# A nanobody against a bacterial methylmalonyl-CoA mutase family protein

The starting nanobody covered the last helix and chain end of a bacterial methylmalonyl-CoA mutase family protein, together with neighbouring loops and helices. This surface mixed hydrophobic side chains with exposed backbone and polar groups. All structures and binding outcomes here were computed, not measured, and may be mistaken.

Target sequence: MKKYKKILLAKMGLDCHDTGIVTMAQLLRDAGFEVIYLGLHNTPEKVLRIAQDEDVSVIGISFLSGQHLVQMKKLMDLINQSQDKFIVLAGGVIPKEDIPKLLNLGVARVFGPGTMSSEIAGFIQGTL

Starting nanobody: EVQLVESGGGLVQAGGSLRLSCVASGIVRLSKLLAWYRQPPGNERDWVATILRSETEYADSVKGRFTVSRDNAKNTLYLQMNSLEPEDTATYYCWDNVLRIWGQGTLVTVSS

Predicted starting complex, target first:
């Protein structure tokens, strides 16, 4: 495990709202992380390919429009078939009843709306 | 190849307690981000608890009854299960989220 984390942030599927994740990317960069933000409408295959190519330690996916279970299942299935060691985080607007479902898929932590960047940074740093 | 090894499962009556343990094989240290999952017979694997260093989170169904902890000196993750109910019957797995490795599982059977 690397001493510091390179983080991939993305939105997948039809979610078209990225103001919060763009702000979070910059706040995490200010906290000292190397952050790659992929933008909108990424497929699970693209997210995995770029995570591998960039040798990231953390994949963070933000959801606003309700596709979190379908898209995250696809991504986690691909990751579970690989030999890669990623910590996968989910964030954004996720109904409380869906949080355990994401954790069942192997997501390490789910962050709700309004989570401070310091909380996310502290979580990632705590995995060292 | 590194494996996680769970132990402490068995048959217990409802209302009883068990303590599960998880260690890594060989010289590998467990990471800071660990979890317990369980798979009831004929069902999918469910998240039970996560520990990051000393910070813990629990599924609603076990909160107040189960306690996850770690002993860094013994390189061991624990799950203390109290007030067991028949619906807690499952194979319990430990998961190292950083190393992305699972244990083989330990069966817990809770009889009424």
């Amino acid at each position: 495990m690397k001493k510091y984390k390179k983080i991939l942030l993305a939105k997948m599927g039809l979610d078209c709202h990225d103001t919060g994740i763009v702000t979070m990317a910059q706040l995490l960069r200010d906290a000292g992380f190397e952050v790659i933000y992929l933008g909108l409408h990424n497929t699970p295959e693209k997210v995995l390919r770029i995570a591998q190519d960039e040798d990231v330690s953390v994949i963070g996916i933000s959801f606003l429009s309700g596709q979190h279970l379908v898209q995250m299942k696809k991504l986690m299935d691909l990751i579970n078939q690989s030999q890669d060691k990623f910590i996968v985080l989910a964030g954004g607007v996720i109904p409380k009843e869906d949080i355990p479902k994401l954790l069942n898929l192997g997501v390490a932590r789910v962050f709700g709306p309004g989570t401070m960047s310091s909380e996310i940074a502290g979580f990632i740093q705590g995995t060292l | 190849e590194v494996q996680l090894v769970e132990s402490g499962g068995g048959l217990v009556q409802a209302g009883g307690s068990l303590r599960l343990s998880c260690v890594a094989s060989g010289i590998v240290r467990l990471s800071k981000l660990l979890a317990w999952y369980r798979q009831p017979p004929g069902n999918e694997r469910d998240w039970v608890a996560t520990i990051l260093r000393s910070e813990t989170e629990y599924a609603d169904s076990v909160k107040g009854r189960f306690t996850v902890s770690r002993d860094n000196a013994k390189n061991t993750l624990y799950l203390q299960m109290n007030s067991l109910e028949p619906e807690d019957t499952a194979t319990y797995y430990c998961w190292d989220n950083v190393l992305r490795i699972w244990g083989q599982g330990t069966l817990v059977t809770v009889s009424s």

Numbering runs sequentially along each chain, not by an antibody scheme. All edits were in the binder. Each mutant was built on and compared with the reference, the best design up to that point.

## 1. L33V, N97L and L99F

In the binder's CDR1, L33 rested on target F123 and T127. In CDR3, N97 lay against target A108 and L99 grazed target K85. Replacing all three was predicted to be severely damaging. The mutant had no reliable placement on the target, so no single edit could be blamed.

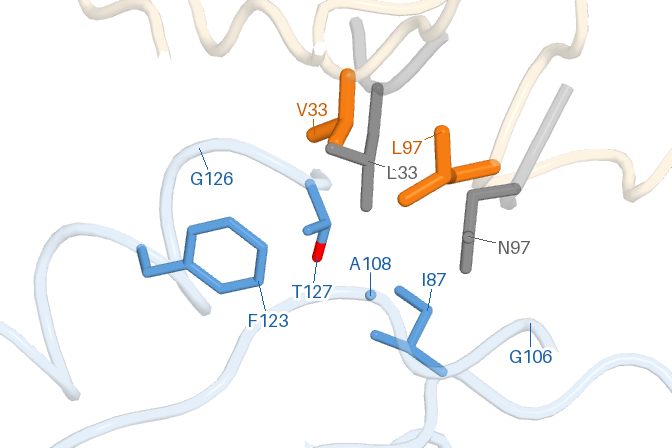
L33V and N97L near target A108, F123 and T127, with old side chains gray, new ones orange and target residues blue. Here and below, any dashes link polar atoms that lie close in one sampled model; the description keeps to bonds found in a majority of the models.

## 2. L33V, L52H and R100H

Binder L33 and CDR2 residue L52 shared target F123 and T127, and L52 also met G126. In CDR3, R100 lay along target K85 and F86, hydrogen-bonding to N80 and the F86 backbone. Predicted affinity fell steeply. The binding mode was uncertain, perhaps because two separate patches were disturbed together.

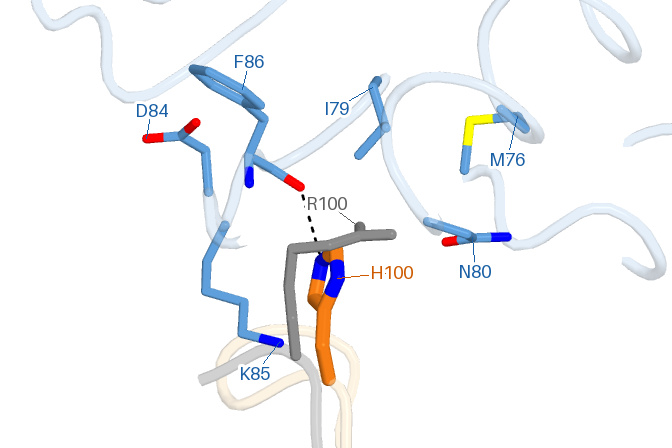
R100H near target N80, K85 and F86.

## 3. L33V and L52V

Both binder leucines over target F123 and T127 were shortened to valine. The mutant badly underperformed in silico and had no dependable bound structure. Valine keeps leucine's hydrophobic character but branches closer to the backbone, so the pair may have fallen short of the helix.

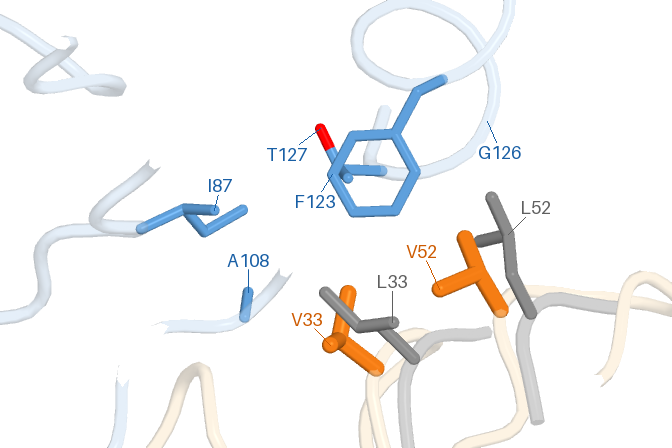
L33V and L52V near target F123, G126 and T127.

## 4. R53F and N97A

Binder R53, in CDR2, touched target G126 and hydrogen-bonded to the backbone of G126 and L128, while N97 met target A108. These edits were predicted to be highly damaging, leaving the complex poorly defined. Phenylalanine's side chain cannot donate hydrogen bonds, a possible cause, though N97A could also have contributed.

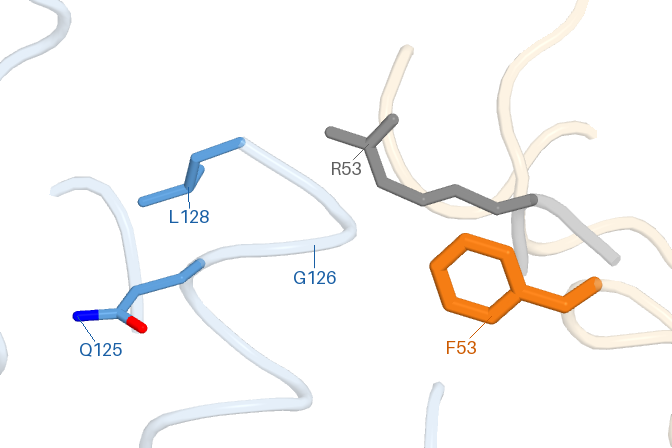
R53F near target G126 and L128.

## 5. R53D

This edit reversed the charge of the binder residue that bonded to the backbone of target G126 and L128. Predicted affinity fell sharply, and no trustworthy complex emerged. Carbonyl oxygens at a helix end favor donors and positive charge, so a carboxylate was probably a poor partner.

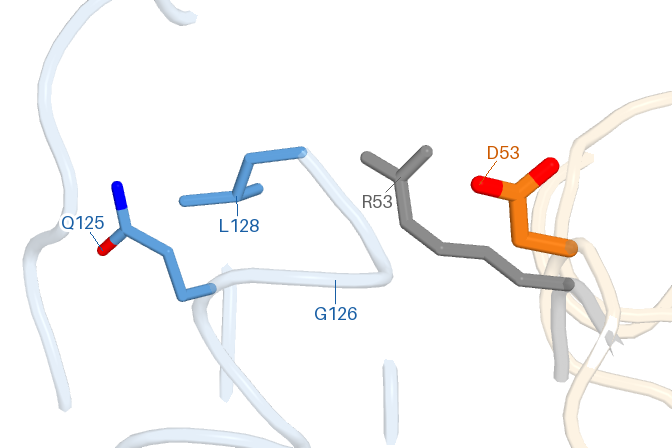
R53D near target Q125, G126 and L128.

## 6. R53T

Threonine put a short, neutral side chain in place of the arginine bonded to target G126 and L128. It plainly underperformed in silico. Binder T53 only brushed G126, while L33 lost target T127 and R100 stopped resting on target F86. Losing the arginine's hydrogen bonds apparently loosened the wider interface.

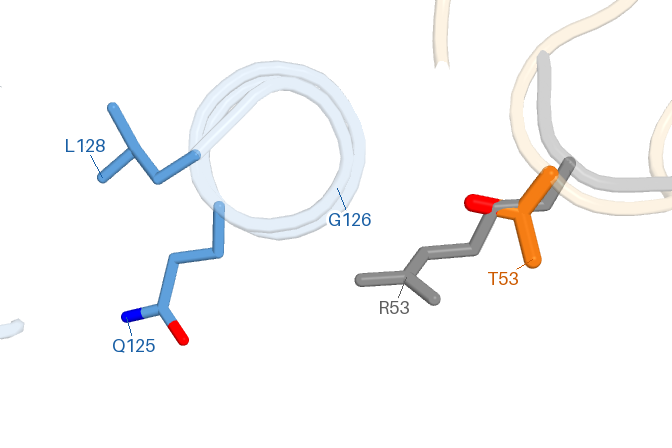
R53T near target Q125, G126 and L128.

## 7. L99N

Binder L99, which only skimmed target K85, became asparagine. The edit was predicted to be advantageous, and this mutant became the reference. N99 touched K85 just as lightly, and binder R100 lost its side-on contact with target F86, so the contacts did not explain the gain.

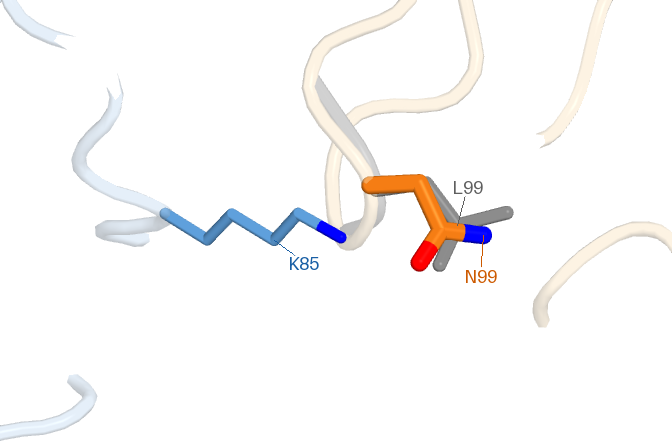
L99N beside target K85.

## 8. L33P, R53Y and R100P

In the reference, binder L33 contacted target I87, F123 and T127. R53 bonded to the target's chain end, and R100 to target N80 and the F86 backbone. Predicted affinity fell drastically, with no credible docking. Proline restricts the backbone and lacks an amide hydrogen, so it may have distorted either loop.

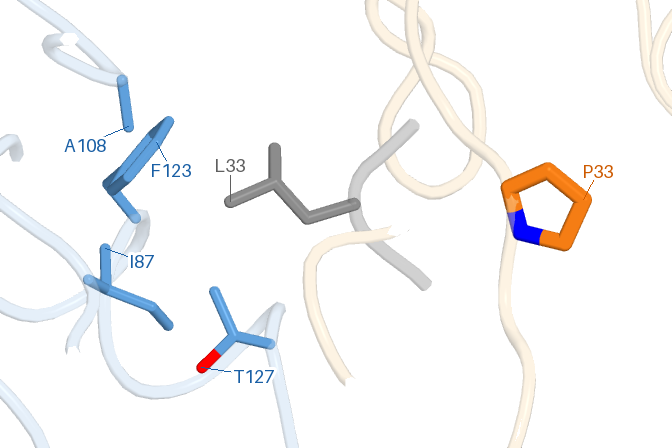
L33P near target I87, F123 and T127, with the mutant laid onto the reference's pose.

## 9. R53N and R100V

Both binder arginines were shortened, R53 at target G126 and L128, and R100 at target N80, K85 and F86. The pair was predicted to be very damaging, and the binder's position became uncertain. Lost reach and hydrogen bonding at two sites offered a plausible reason.

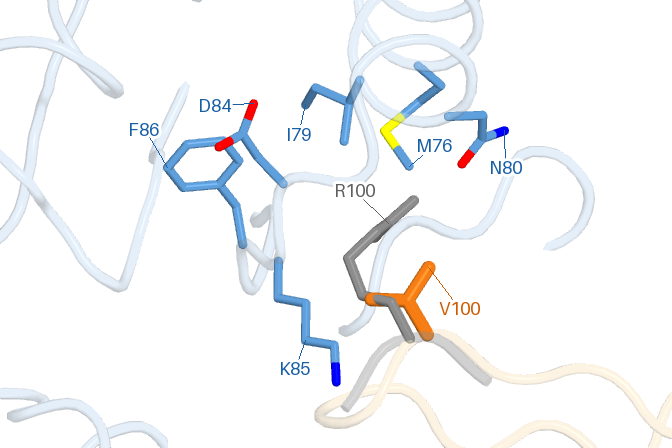
R100V near target N80, K85 and F86.

## 10. L33Y, N97W and N99H

Aromatic rings replaced binder L33, on target I87, F123 and T127, and two lightly engaged asparagines: N97 near target F86, I87, G106 and A108, and N99 near K85. This mutant underperformed in silico by a wide margin. Its placement was unreliable, possibly because the combined bulk crowded the interface.

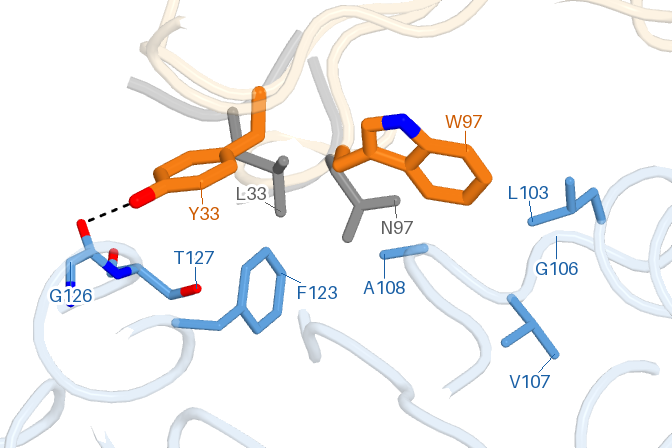
L33Y and N97W near target G106, A108, F123 and T127.

## 11. E57F

Binder E57, in CDR2, had no lasting contact with the target. With phenylalanine there, predicted affinity fell a long way and no convincing complex formed. As the glutamate had no steady interaction to lose, the contacts left this result unexplained.

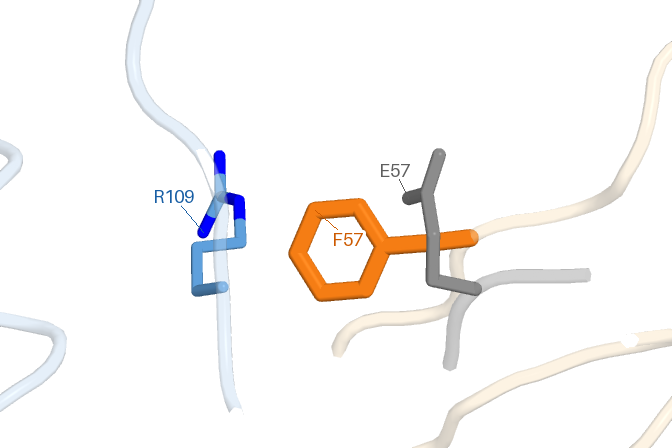
E57F near target R109.

## 12. L52I and N99E

Binder L52 spanned target F123, G126 and T127, while N99 grazed target K85. The two edits were predicted to be strongly damaging. E99 gained a salt bridge to K85, but I52 kept only F123. Binder K32 lost target T127, L33 lost F123, and framework D46 lost its hydrogen bond to target N104. The new charge pair seemingly could not offset a poorer fit along the helix.

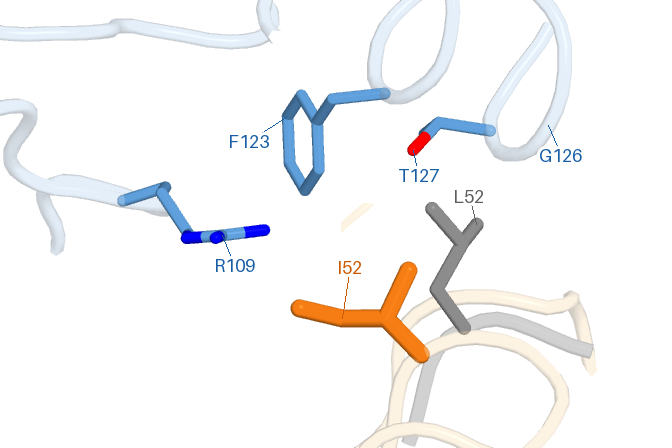
L52I near target F123, G126 and T127.

## 13. L33N, R53K and N99D

This mutant made binder L33 polar over target I87, F123 and T127, swapped the arginine at the target's chain end for lysine, and put an acid beside target K85. It heavily underperformed in silico, without a well-defined binding mode. An amide may have suited the largely hydrophobic patch poorly, but that edit was not isolated.

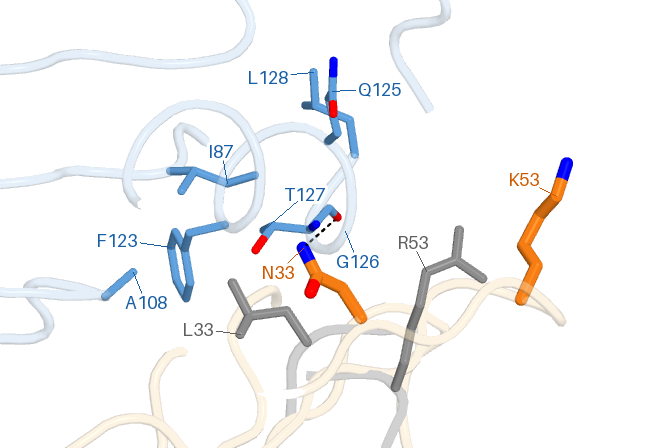
L33N and R53K near target I87, F123, G126 and L128.

## 14. L52F and N97F

Phenylalanine replaced binder L52, on target F123, G126 and T127, and N97, which lightly touched the region around target A108. The pair was predicted to be tolerated, with about the same standing, and the reference stayed. F52 kept the leucine's partners, F97 settled on A108, and binder E55 formed a salt bridge with target R109. These gains may have been cancelled as binder K32, L33 and D46 lost target T127, I87 and N104, respectively.

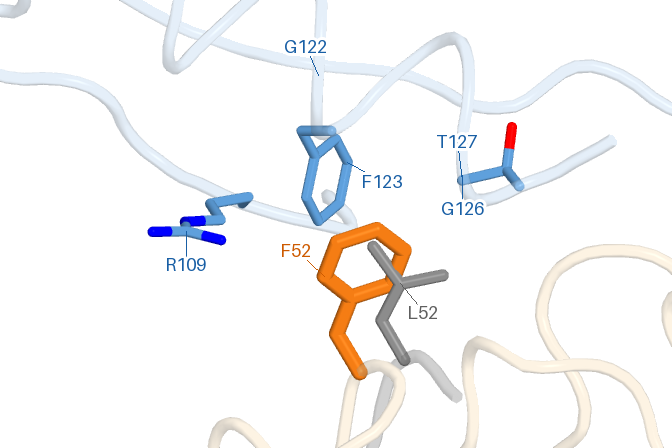
L52F near target F123, G126 and T127.

## 15. L52N and R53T

Binder L52 covered target F123, G126 and T127, and R53 bonded to the backbone of G126 and L128. With both shortened to polar residues, predicted affinity rose clearly, and the edits joined L99N in the reference.

N52 hydrogen-bonded to target T127 and the F123 backbone while still touching F123 and G126. T53 bonded to the G126 backbone through both its side chain and its main chain. Binder K32 gained G126 and a bond to the L128 backbone, and E55 paired with target R109. Since R53T alone had been unfavorable on the starting design, N52 probably helped bring the loop close enough for threonine to bond.

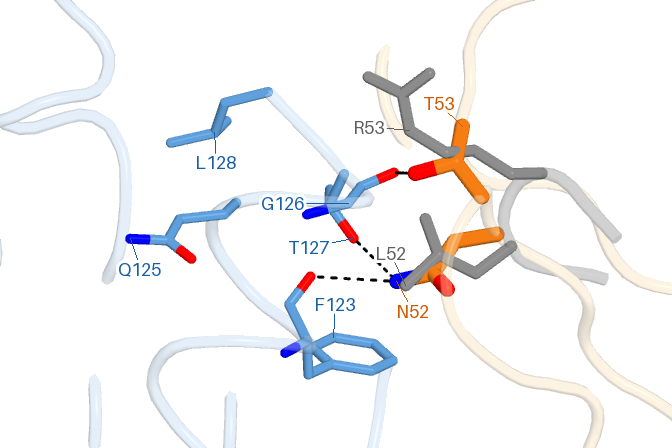
L52N and R53T near target F123, G126, T127 and L128.

## 16. K32G and T53V

Binder K32, in CDR1, lay against target G126 and T127 and bonded to the L128 backbone, while T53 bonded to G126. Changing both was predicted to be severely damaging, and the complex could not be placed with confidence. Glycine removed the lysine side chain and valine removed threonine's hydroxyl, probably depriving the helix end of donors.

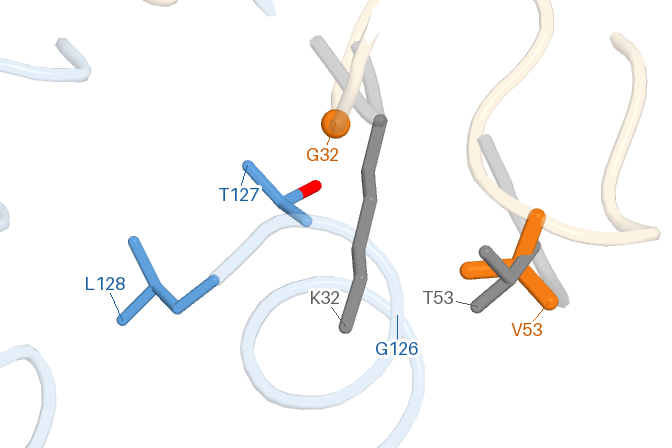
K32G and T53V near target G126, T127 and L128, with the mutant laid onto the reference's pose.

## 17. E57F, N97F and R100Y

Binder E57 now formed a salt bridge with target R109. N97 brushed target I87, G106 and A108, and R100 touched K85 and bonded to N80. The triple mutant clearly outperformed the reference in silico and replaced it.

F57 lay against target R109 and F123, and F97 against A108. Y100 covered target I79, K85 and F86 and bonded to the F86 backbone. Binder N99 gained a main-chain bond to K85, and K32 traded contact with G126 for L128. Broader aromatic packing apparently outweighed the lost N80 bond, both R109 salt bridges and N52's packing against F123, though no edit could take sole credit. E57F had been very damaging alone, so its effect likely depended on the surrounding edits.

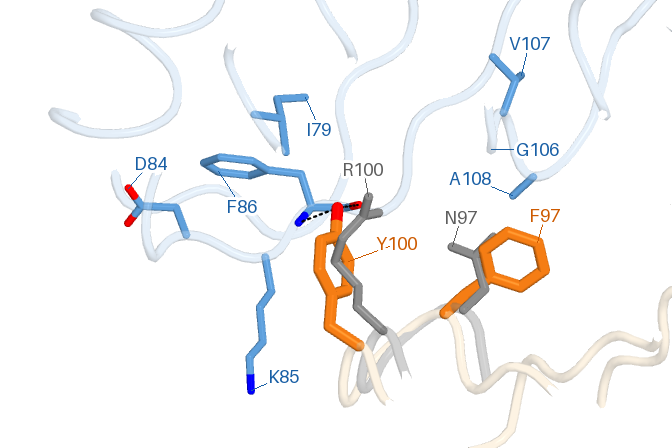
R100Y and N97F near target I79, K85, F86 and A108.

## 18. N52S, F97V and Y100L

Smaller side chains replaced binder N52, bonded to target F123 and T127; F97, on target A108; and Y100, across target I79, K85 and F86. Predicted affinity fell steeply, leaving no reliable bound structure. The replacements may have been too short to preserve the hydrogen bonds and surface coverage.

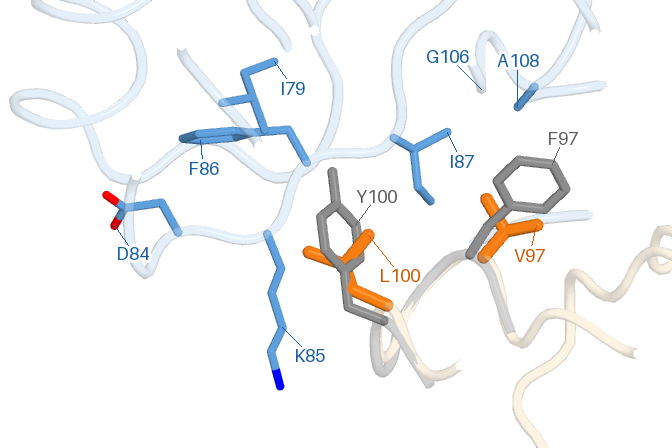
Y100L and F97V near target I79, F86 and A108, with the mutant laid onto the reference's pose.

## 19. T53R, F57E and Y100H

Binder T53, bonded to target G126, and F57, on target R109 and F123, reverted to their starting residues. Y100, on target I79, K85 and F86, became histidine. The combination was predicted to be plainly damaging.

R53 bonded to the backbone of target Q125 and G126, and E57 regained the R109 salt bridge. H100 kept K85 and the F86 backbone bond but lost packing with I79 and F86. Binder N52 regained packing with F123 but lost its T127 bond, K32 lost T127, and N99 lost its K85 bond. The polar replacements seemingly could not make up for the reduced fit.

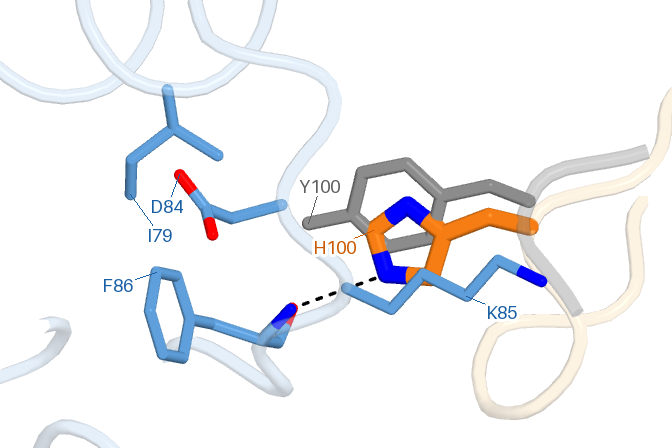
Y100H near target I79, K85 and F86.

## The final design

Mutant 17 was the best overall, carrying L52N, R53T, E57F, N97F, L99N and R100Y. It far outperformed the starting nanobody in silico, and its interface was modelled with confidence.

Final nanobody: EVQLVESGGGLVQAGGSLRLSCVASGIVRLSKLLAWYRQPPGNERDWVATINTSETFYADSVKGRFTVSRDNAKNTLYLQMNSLEPEDTATYYCWDFVNYIWGQGTLVTVSS

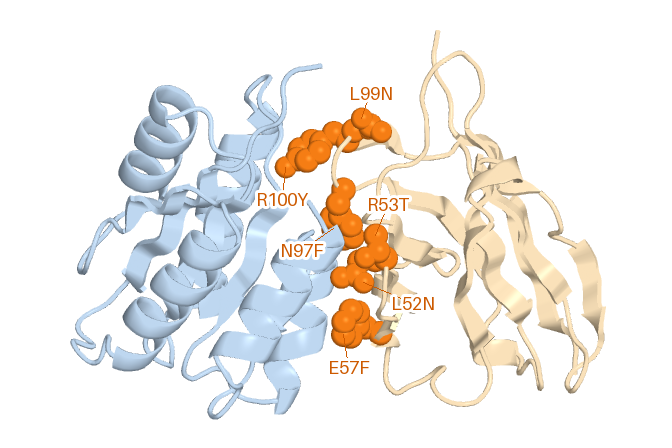
The final complex, with the target pale blue, the binder pale orange and side chains that differ from the start as orange spheres.

## What this target wants

At the target's last helix and chain end, F123 to L128, the predictions favored hydrogen-bond donors beside a hydrophobic contact. Binder K32, N52 and T53 supplied the donors, and L33 rested on target I87, F123 and T127. Every mutant that replaced L33 fared far worse, although always with other edits. An acid at binder position 53 should be avoided, and threonine there was favored only alongside N52.

Elsewhere, the predictions favored aromatic side chains as a set: binder F57 on target R109 and F123, F97 on A108, and Y100 across I79, K85 and F86. Neutral asparagine was preferred to leucine at binder position 99. Framework Y37, D46 and W47 held target L103 and N104 and were never edited.

The predictions argued against shrinking several contact residues together, putting prolines in these loops, or trading close packing for a salt bridge. Positions 53 and 57 are best judged together with the edits around them.